The target was the ribosome maturation factor RimM from Borreliella afzelii, or possibly one domain of it. The site lay toward the C-terminal end of the chain, where strands rich in aromatic residues adjoined loops and a helical segment bearing charged side chains.

Target sequence: MFIKGVILSSYGVNGYARIKSISNNFCDFINLKNNKVLLKKSNGFAIEVKVIDVNIKSNSLFLKFEGIDAPESVKPLIGFELWVDDSLASSLKEGEYYLGKLIGYTIVNDNRKLGEVVAFFEYLNNVFLEVKVGIKFFFIPFLSIYIGNIDAREKTIELKVLDLLR

Starting design, a 77-residue minibinder: MRRRRRSRRDRPYSVVSLDGDFLDYDLTKREAEEVAKDYLRERGFTDFYFDEVRPGVEFVNDDVVIMRTREARRRRR

Predicted structure:
Amino acid sequence: MFIKGVILSSYGVNGYARIKSISNNFCDFINLKNNKVLLKKSNGFAIEVKVIDVNIKSNSLFLKFEGIDAPESVKPLIGFELWVDDSLASSLKEGEYYLGKLIGYTIVNDNRKLGEVVAFFEYLNNVFLEVKVGIKFFFIPFLSIYIGNIDAREKTIELKVLDLLR
Amino acid sequence: MRRRRRSRRDRPYSVVSLDGDFLDYDLTKREAEEVAKDYLRERGFTDFYFDEVRPGVEFVNDDVVIMRTREARRRRR
Repeated sequence: MFIKGVILSSYGVNGYARIKSISNNFCDFINLKNNKVLLKKSNGFAIEVKVIDVNIKSNSLFLKFEGIDAPESVKPLIGFELWVDDSLASSLKEGEYYLGKLIGYTIVNDNRKLGEVVAFFEYLNNVFLEVKVGIKFFFIPFLSIYIGNIDAREKTIELKVLDLLR
Repeated sequence: MRRRRRSRRDRPYSVVSLDGDFLDYDLTKREAEEVAKDYLRERGFTDFYFDEVRPGVEFVNDDVVIMRTREARRRRR
């Protein structure tokens, strides 16, 4: 078991918790989805909980735990340490790690900067990027019809269909 | 066109299929629902199940996705 994070606050109305990452890496948390972790208080025993969602934004990390469904259930857990089994260290699949790295990438078309990836989510094996363009937020399905070249050195993603940003 | 009679904020919806078809944009919610239903009717569906999986993202029969563009609150452009 090793410490991976700390619960900082309640977020939203559905029982999400904002997490401090000990490593300052948010992408390492993606492989916790559908796995059990321990929430430990400094003075005693841990509560074993299942992580059911990992939501990564450009400067924030949120986890949802099975059975913790409201802010009043998260608030008593503020300050608890998030501990994971050693078997979960660096077990992130390449695809999942890759998606987490895309947060903060610049959306480009024809060498023009259009916006920034601020989040992603997956539902029924379909990935969506959330992109901020000025004051607007758009969803882009992560499909090759819409997504072109991804440049890890320049941290850019080519968008092939501009109508998605209407 | 109908979008000319409404504010831009009333037409923030786009519709795609998970097969990769971009169906339409600049829609009201009602228009987006009809676009999704029409697409599914052509494929033999007669019942429609709407599941809002997160704010602004709604799946229809797990095959079509209605997406809402949102804006940050006022104060800036």

Every structure described here, and every gain, loss or lack of change, was computed rather than measured. Each variant was made from, and compared with, the template, meaning the best design up to that point. Replacements always refer to the binder.

## Variant 1: L18V and V53E

The predicted effect of L18V with V53E was strongly negative, and no reliable complex emerged. In the template, loop residue L18 rested against target N126, and strand residue V53 against target Y123. Shortening the first or putting a charge on the second may have spoiled this packing, but their effects could not be separated.

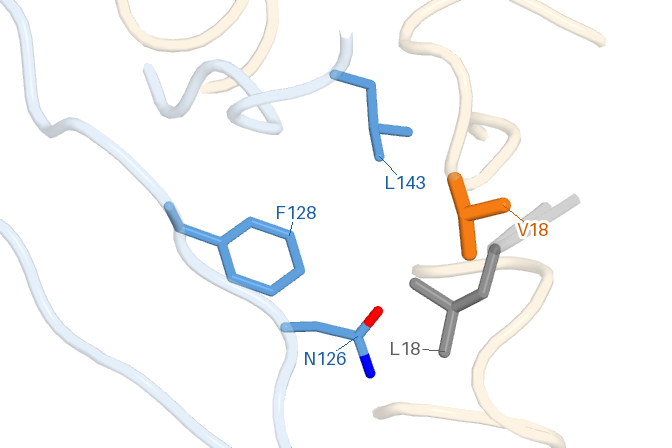
L18V laid onto the earlier pose near target N126, F128 and L143, with the old side chain gray, the new one orange and target residues blue. These views use one predicted model apiece and draw its polar contacts as dashes; only those that persist from model to model count as bonds in the text.

## Variant 2: R8S

R8S left predicted affinity about the same. The binder's loop arginine had lain near target K136, another positive charge, whereas serine made no consistent contact. Any repulsion relieved was apparently too weak to matter.

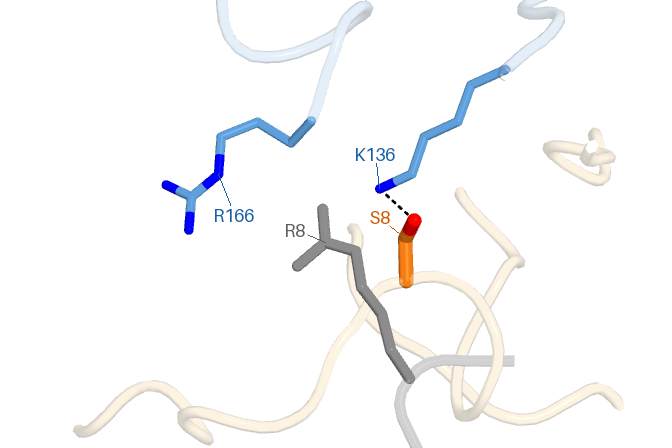
R8S, with the old binder laid onto the new pose, and target K136 and R166.

## Variant 3: R8L

R8L was computed to be neutral. Leucine also removed the charge near target K136 without finding a partner, and binder F22 lost its packing against target Y146. Position 8 seemed to contribute little, whether charged, polar or nonpolar.

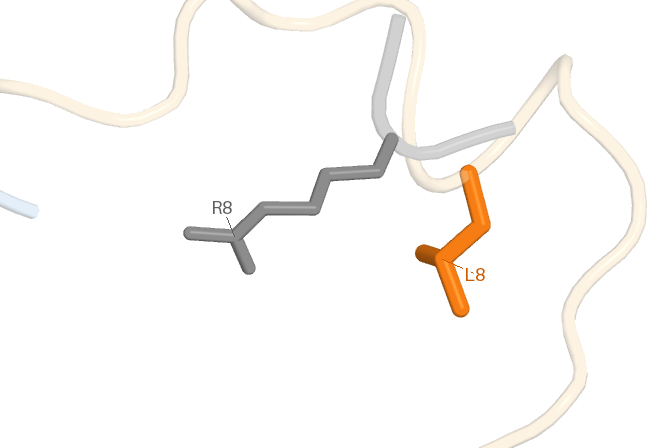
R8L, with the old binder laid onto the new pose and no target residue close enough to draw.

## Variant 4: G20M and R68M

Together, G20M and R68M performed like the template in silico. Loop residue G20 had only grazed target L143, I145 and Y146, while methionine settled against I145. Strand position 68 stayed at the fringe of target F137 and F139. The added hydrophobic contact brought the pair no net benefit.

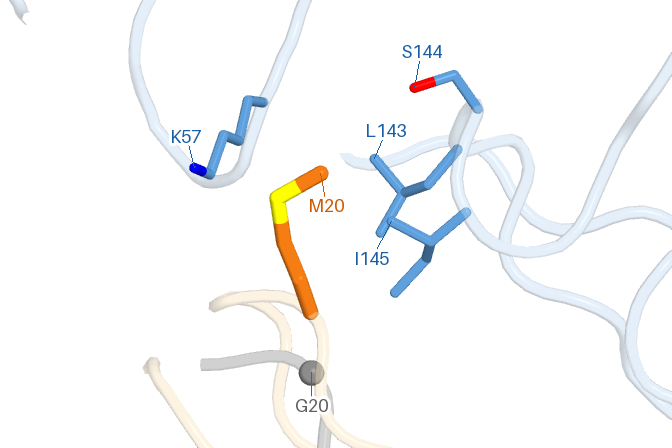
G20M with target K57, L143, S144 and I145.

## Variant 5: T69Q

The predicted effect of T69Q was negligible. Glutamine lay against target K136 and F138, as the loop threonine had. Binder F22 lost contact with target Y146 and binder D26 lost its salt bridge to target R166, with no evident net cost.

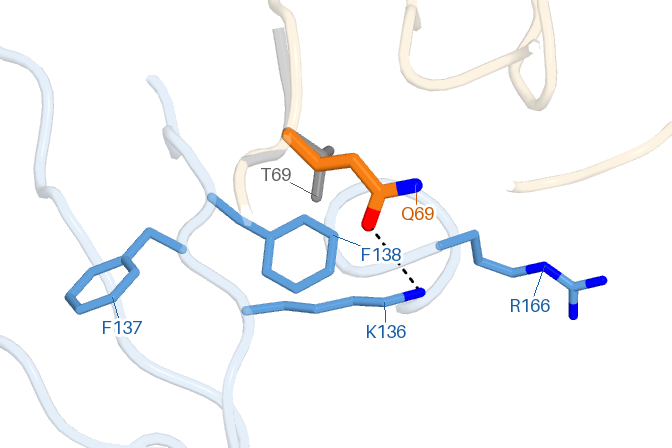
T69Q with target K136, F137, F138 and R166.

## Variant 6: V16W

V16W was predicted to diminish binding, and the variant could not be placed on the target with confidence. The strand valine had just brushed target P141, Y146 and L164. The much larger indole ring may not have fitted the space between them.

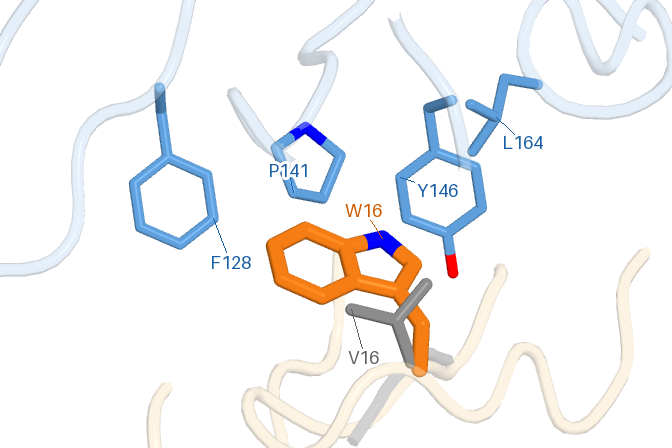
V16W laid onto the earlier pose, with target F128, P141, Y146 and L164.

## Variant 7: D51K

Predicted affinity rose with D51K, and this variant became the template. The strand aspartate had formed a hydrogen bond with target Y123, whereas lysine made only glancing contact with it. The contacts did not explain the gain, though they suggested that the hydrogen bond was dispensable.

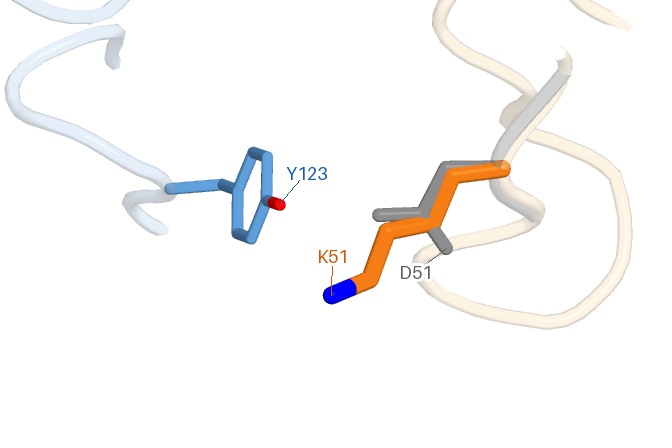
D51K beside target Y123, with the old binder laid onto the new pose.

## Variant 8: D26Y

D26Y underperformed in silico. The loop aspartate had formed a salt bridge with target R166, and tyrosine found no lasting partner. Binder R11 now lay near the like-charged R166. Binder Y25 gained a hydrogen bond to the backbone of target L164, while binder F22 lost a backbone hydrogen bond to target Y146. Removing an acid from between nearby positive charges plausibly accounted for the decline.

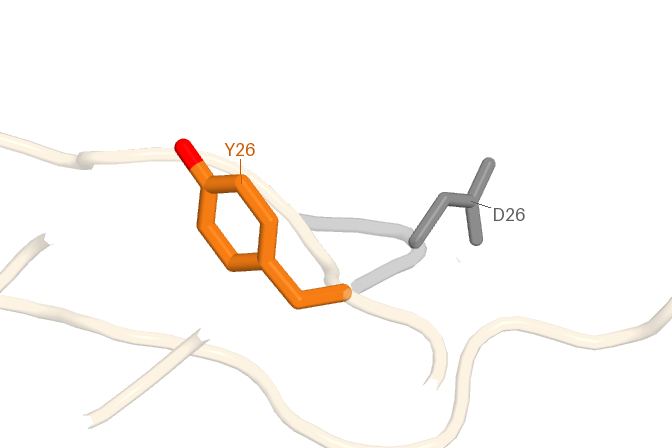
D26Y, with the old binder laid onto the new pose and no target residue near enough to draw.

## Variant 9: L18K

With L18K, predicted affinity held roughly steady. Leucine's packing against target N126 gave way to light contact with N126 and L143. Binder D62 gained a hydrogen bond to target Y123, while binder F22 lost its backbone hydrogen bond to target Y146 and binder Y25 its contact with target D163. Leucine was evidently not essential at position 18.

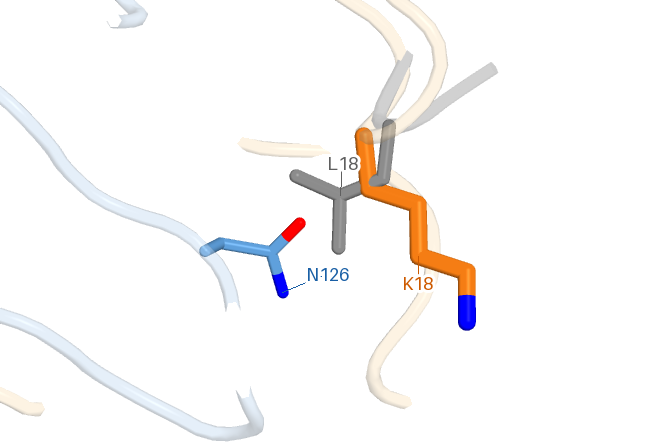
L18K beside target N126, with the old binder laid onto the new pose.

## Variant 10: E71A

E71A was computed to be unfavorable. The loop glutamate had lain along target K136, whereas alanine scarcely reached K136 or I135. Binder F22 gained contact with target V161 but lost its backbone hydrogen bond to Y146. A long acidic side chain probably suited the neighboring lysine in both reach and charge, although no salt bridge was seen.

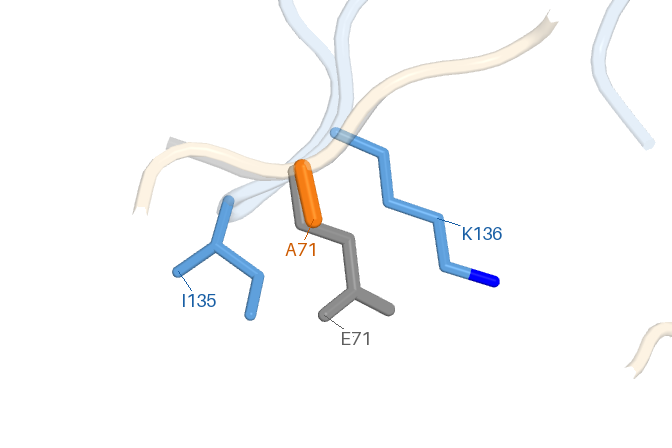
E71A with target I135 and K136.

## Variant 11: L18S and V53W

Predicted affinity fell sharply when L18S was combined with V53W, and no dependable binding arrangement was found. The template's L18 had met target N126, and its V53 target Y123. Since position 18 had tolerated lysine, suspicion fell on the loss of the compact valine, as in variant 1. Both variants also shortened residue 18, however, so the cause remained open.

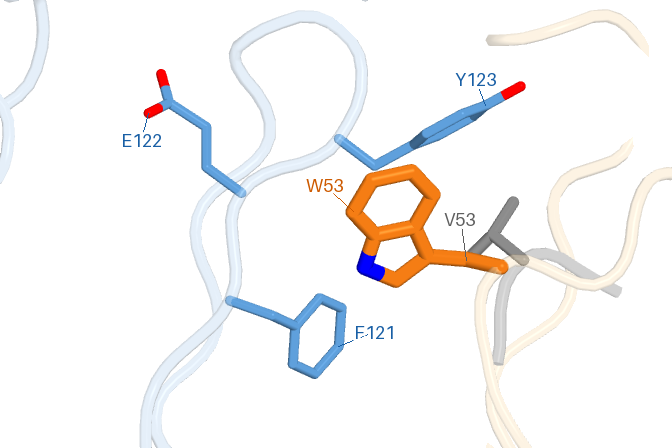
V53W with target F121, E122 and Y123.

## Variant 12: D62L

D62L was predicted to diminish binding greatly, leaving the position of the binder uncertain. The loop aspartate had been only in marginal contact with target L124, too little to explain the loss. Aspartate often stabilizes turns through local hydrogen bonds, so it may have been shaping the binder itself.

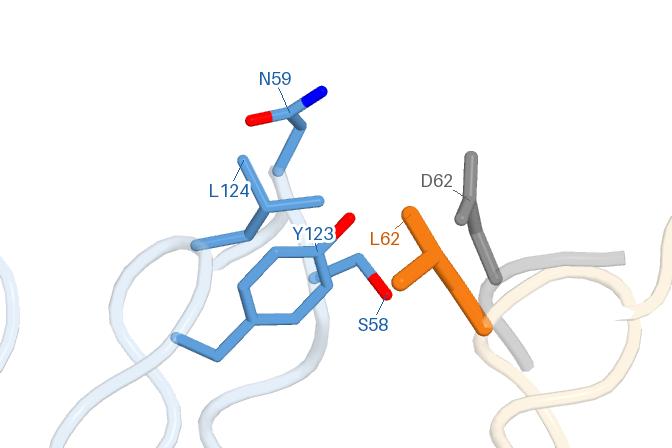
D62L laid onto the earlier pose, with target S58, N59, Y123 and L124.

## Variant 13: R54H and T69S

The predicted effect of R54H with T69S was positive, and both were carried into the template. On the binder's strand, R54 had met target F121, while histidine lay against both F121 and F139. Serine at 69 kept contact with target F138 but not K136, and binder D26 lost its salt bridge to target R166. A flat imidazole ring could suit the phenylalanines, but neither replacement was tested alone.

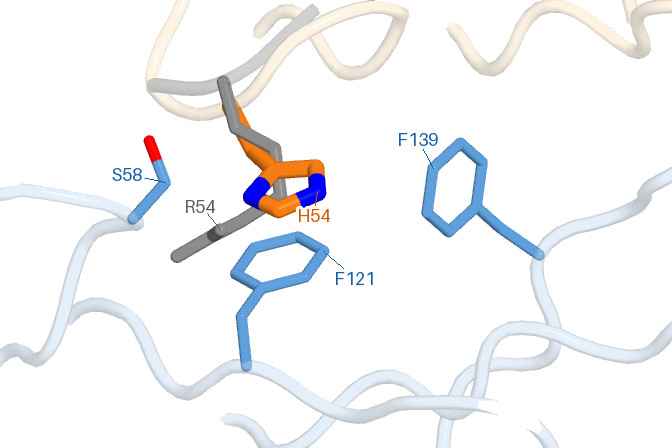
R54H with target S58, F121 and F139, the old binder laid onto the new pose.

## Variant 14: Y25F

Y25F was predicted to boost binding and joined the template. Phenylalanine packed against target D163 and R166, just as the loop tyrosine had, and the salt bridge between binder D26 and R166 returned. The ring apparently sufficed for packing, and dropping its hydroxyl may have let the neighboring charges pair more easily.

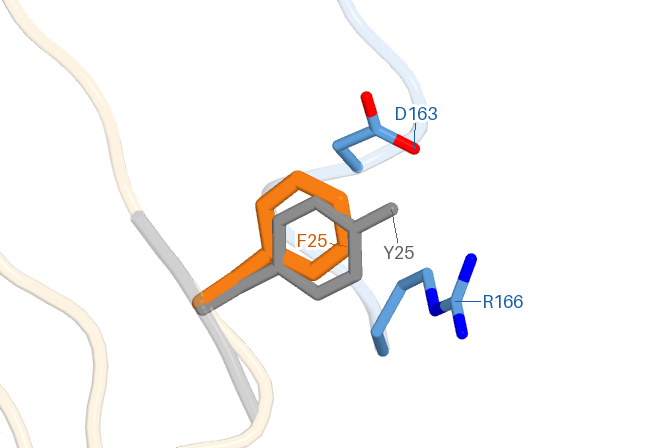
Y25F with target D163 and R166, the old binder laid onto the new pose.

## Variant 15: V16I

V16I made little difference in silico. Isoleucine pressed against target P141, where valine had only skirted P141, Y146 and L164. Taken with V16W, this suggested room for an extra carbon but not for a bulky ring.

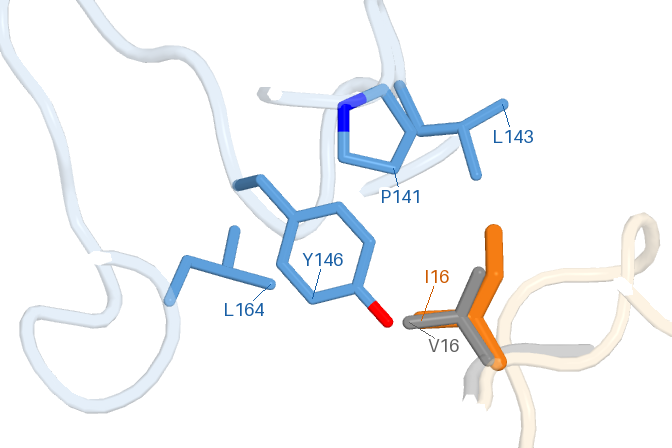
V16I with target P141, L143, Y146 and L164.

## Variant 16: F25L and H54Q

The combination of F25L and H54Q was computed to be highly unfavorable. Leucine still met target D163 and R166, while glutamine kept target F121 but lost F139. Both replacements removed a ring, so poorer packing of flat surfaces was a plausible cause, though neither could be blamed individually.

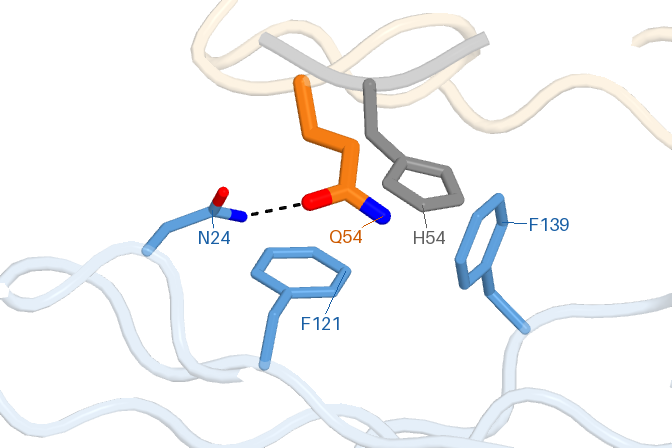
H54Q with target N24, F121 and F139.

## The final design

The best design was variant 14, carrying Y25F, D51K, R54H and T69S. It far outperformed the starting design in silico, and its interface was predicted with confidence.

Final sequence: MRRRRRSRRDRPYSVVSLDGDFLDFDLTKREAEEVAKDYLRERGFTDFYFKEVHPGVEFVNDDVVIMRSREARRRRR

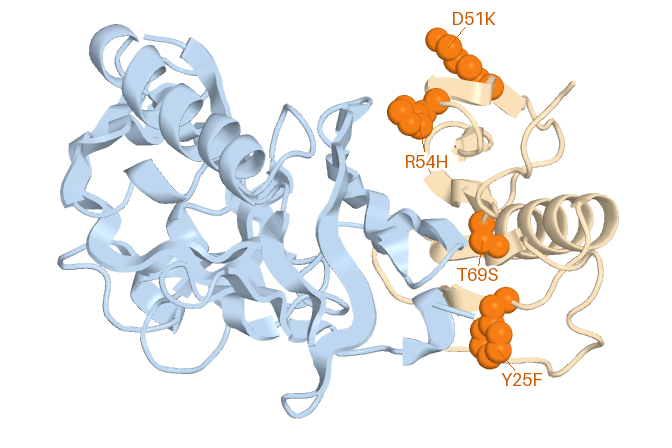
The final complex, with the target pale blue, the binder pale orange and side chains that differ from the start as orange spheres.

## What the predictions favored

The modelled interface centered on the target's aromatic strands. Binder K51, V53 and F59 covered target Y123, while binder H54 and V57 met F121 and F139, and binder F59, V65 and M67 met F128. Binder R70 and A72 formed backbone hydrogen bonds with target F137 and I135, and R70 also formed a salt bridge with target E130. Of these binder residues, 57, 59, 65, 67, 70 and 72 were never varied, so their importance rested on structure alone.

Around this center, the predictions favored lysine over aspartate at binder position 51, phenylalanine at 25 against target D163 and R166, and acids at 26 and 71 facing target R166 and K136. They also favored aspartate at 62 and valine or isoleucine at 16. Valine at 53, histidine at 54 and serine at 69 were supported only by paired replacements. Position 8 was permissive, and position 18 accepted leucine or lysine.

The changes to avoid were tryptophan at 16, uncharged substitutes for the acids at 26, 62 and 71, shortening 18 while charging or enlarging 53, and removing the rings at 25 and 54 together. Extra hydrophobic contact near target I145 or P141 brought no predicted advantage.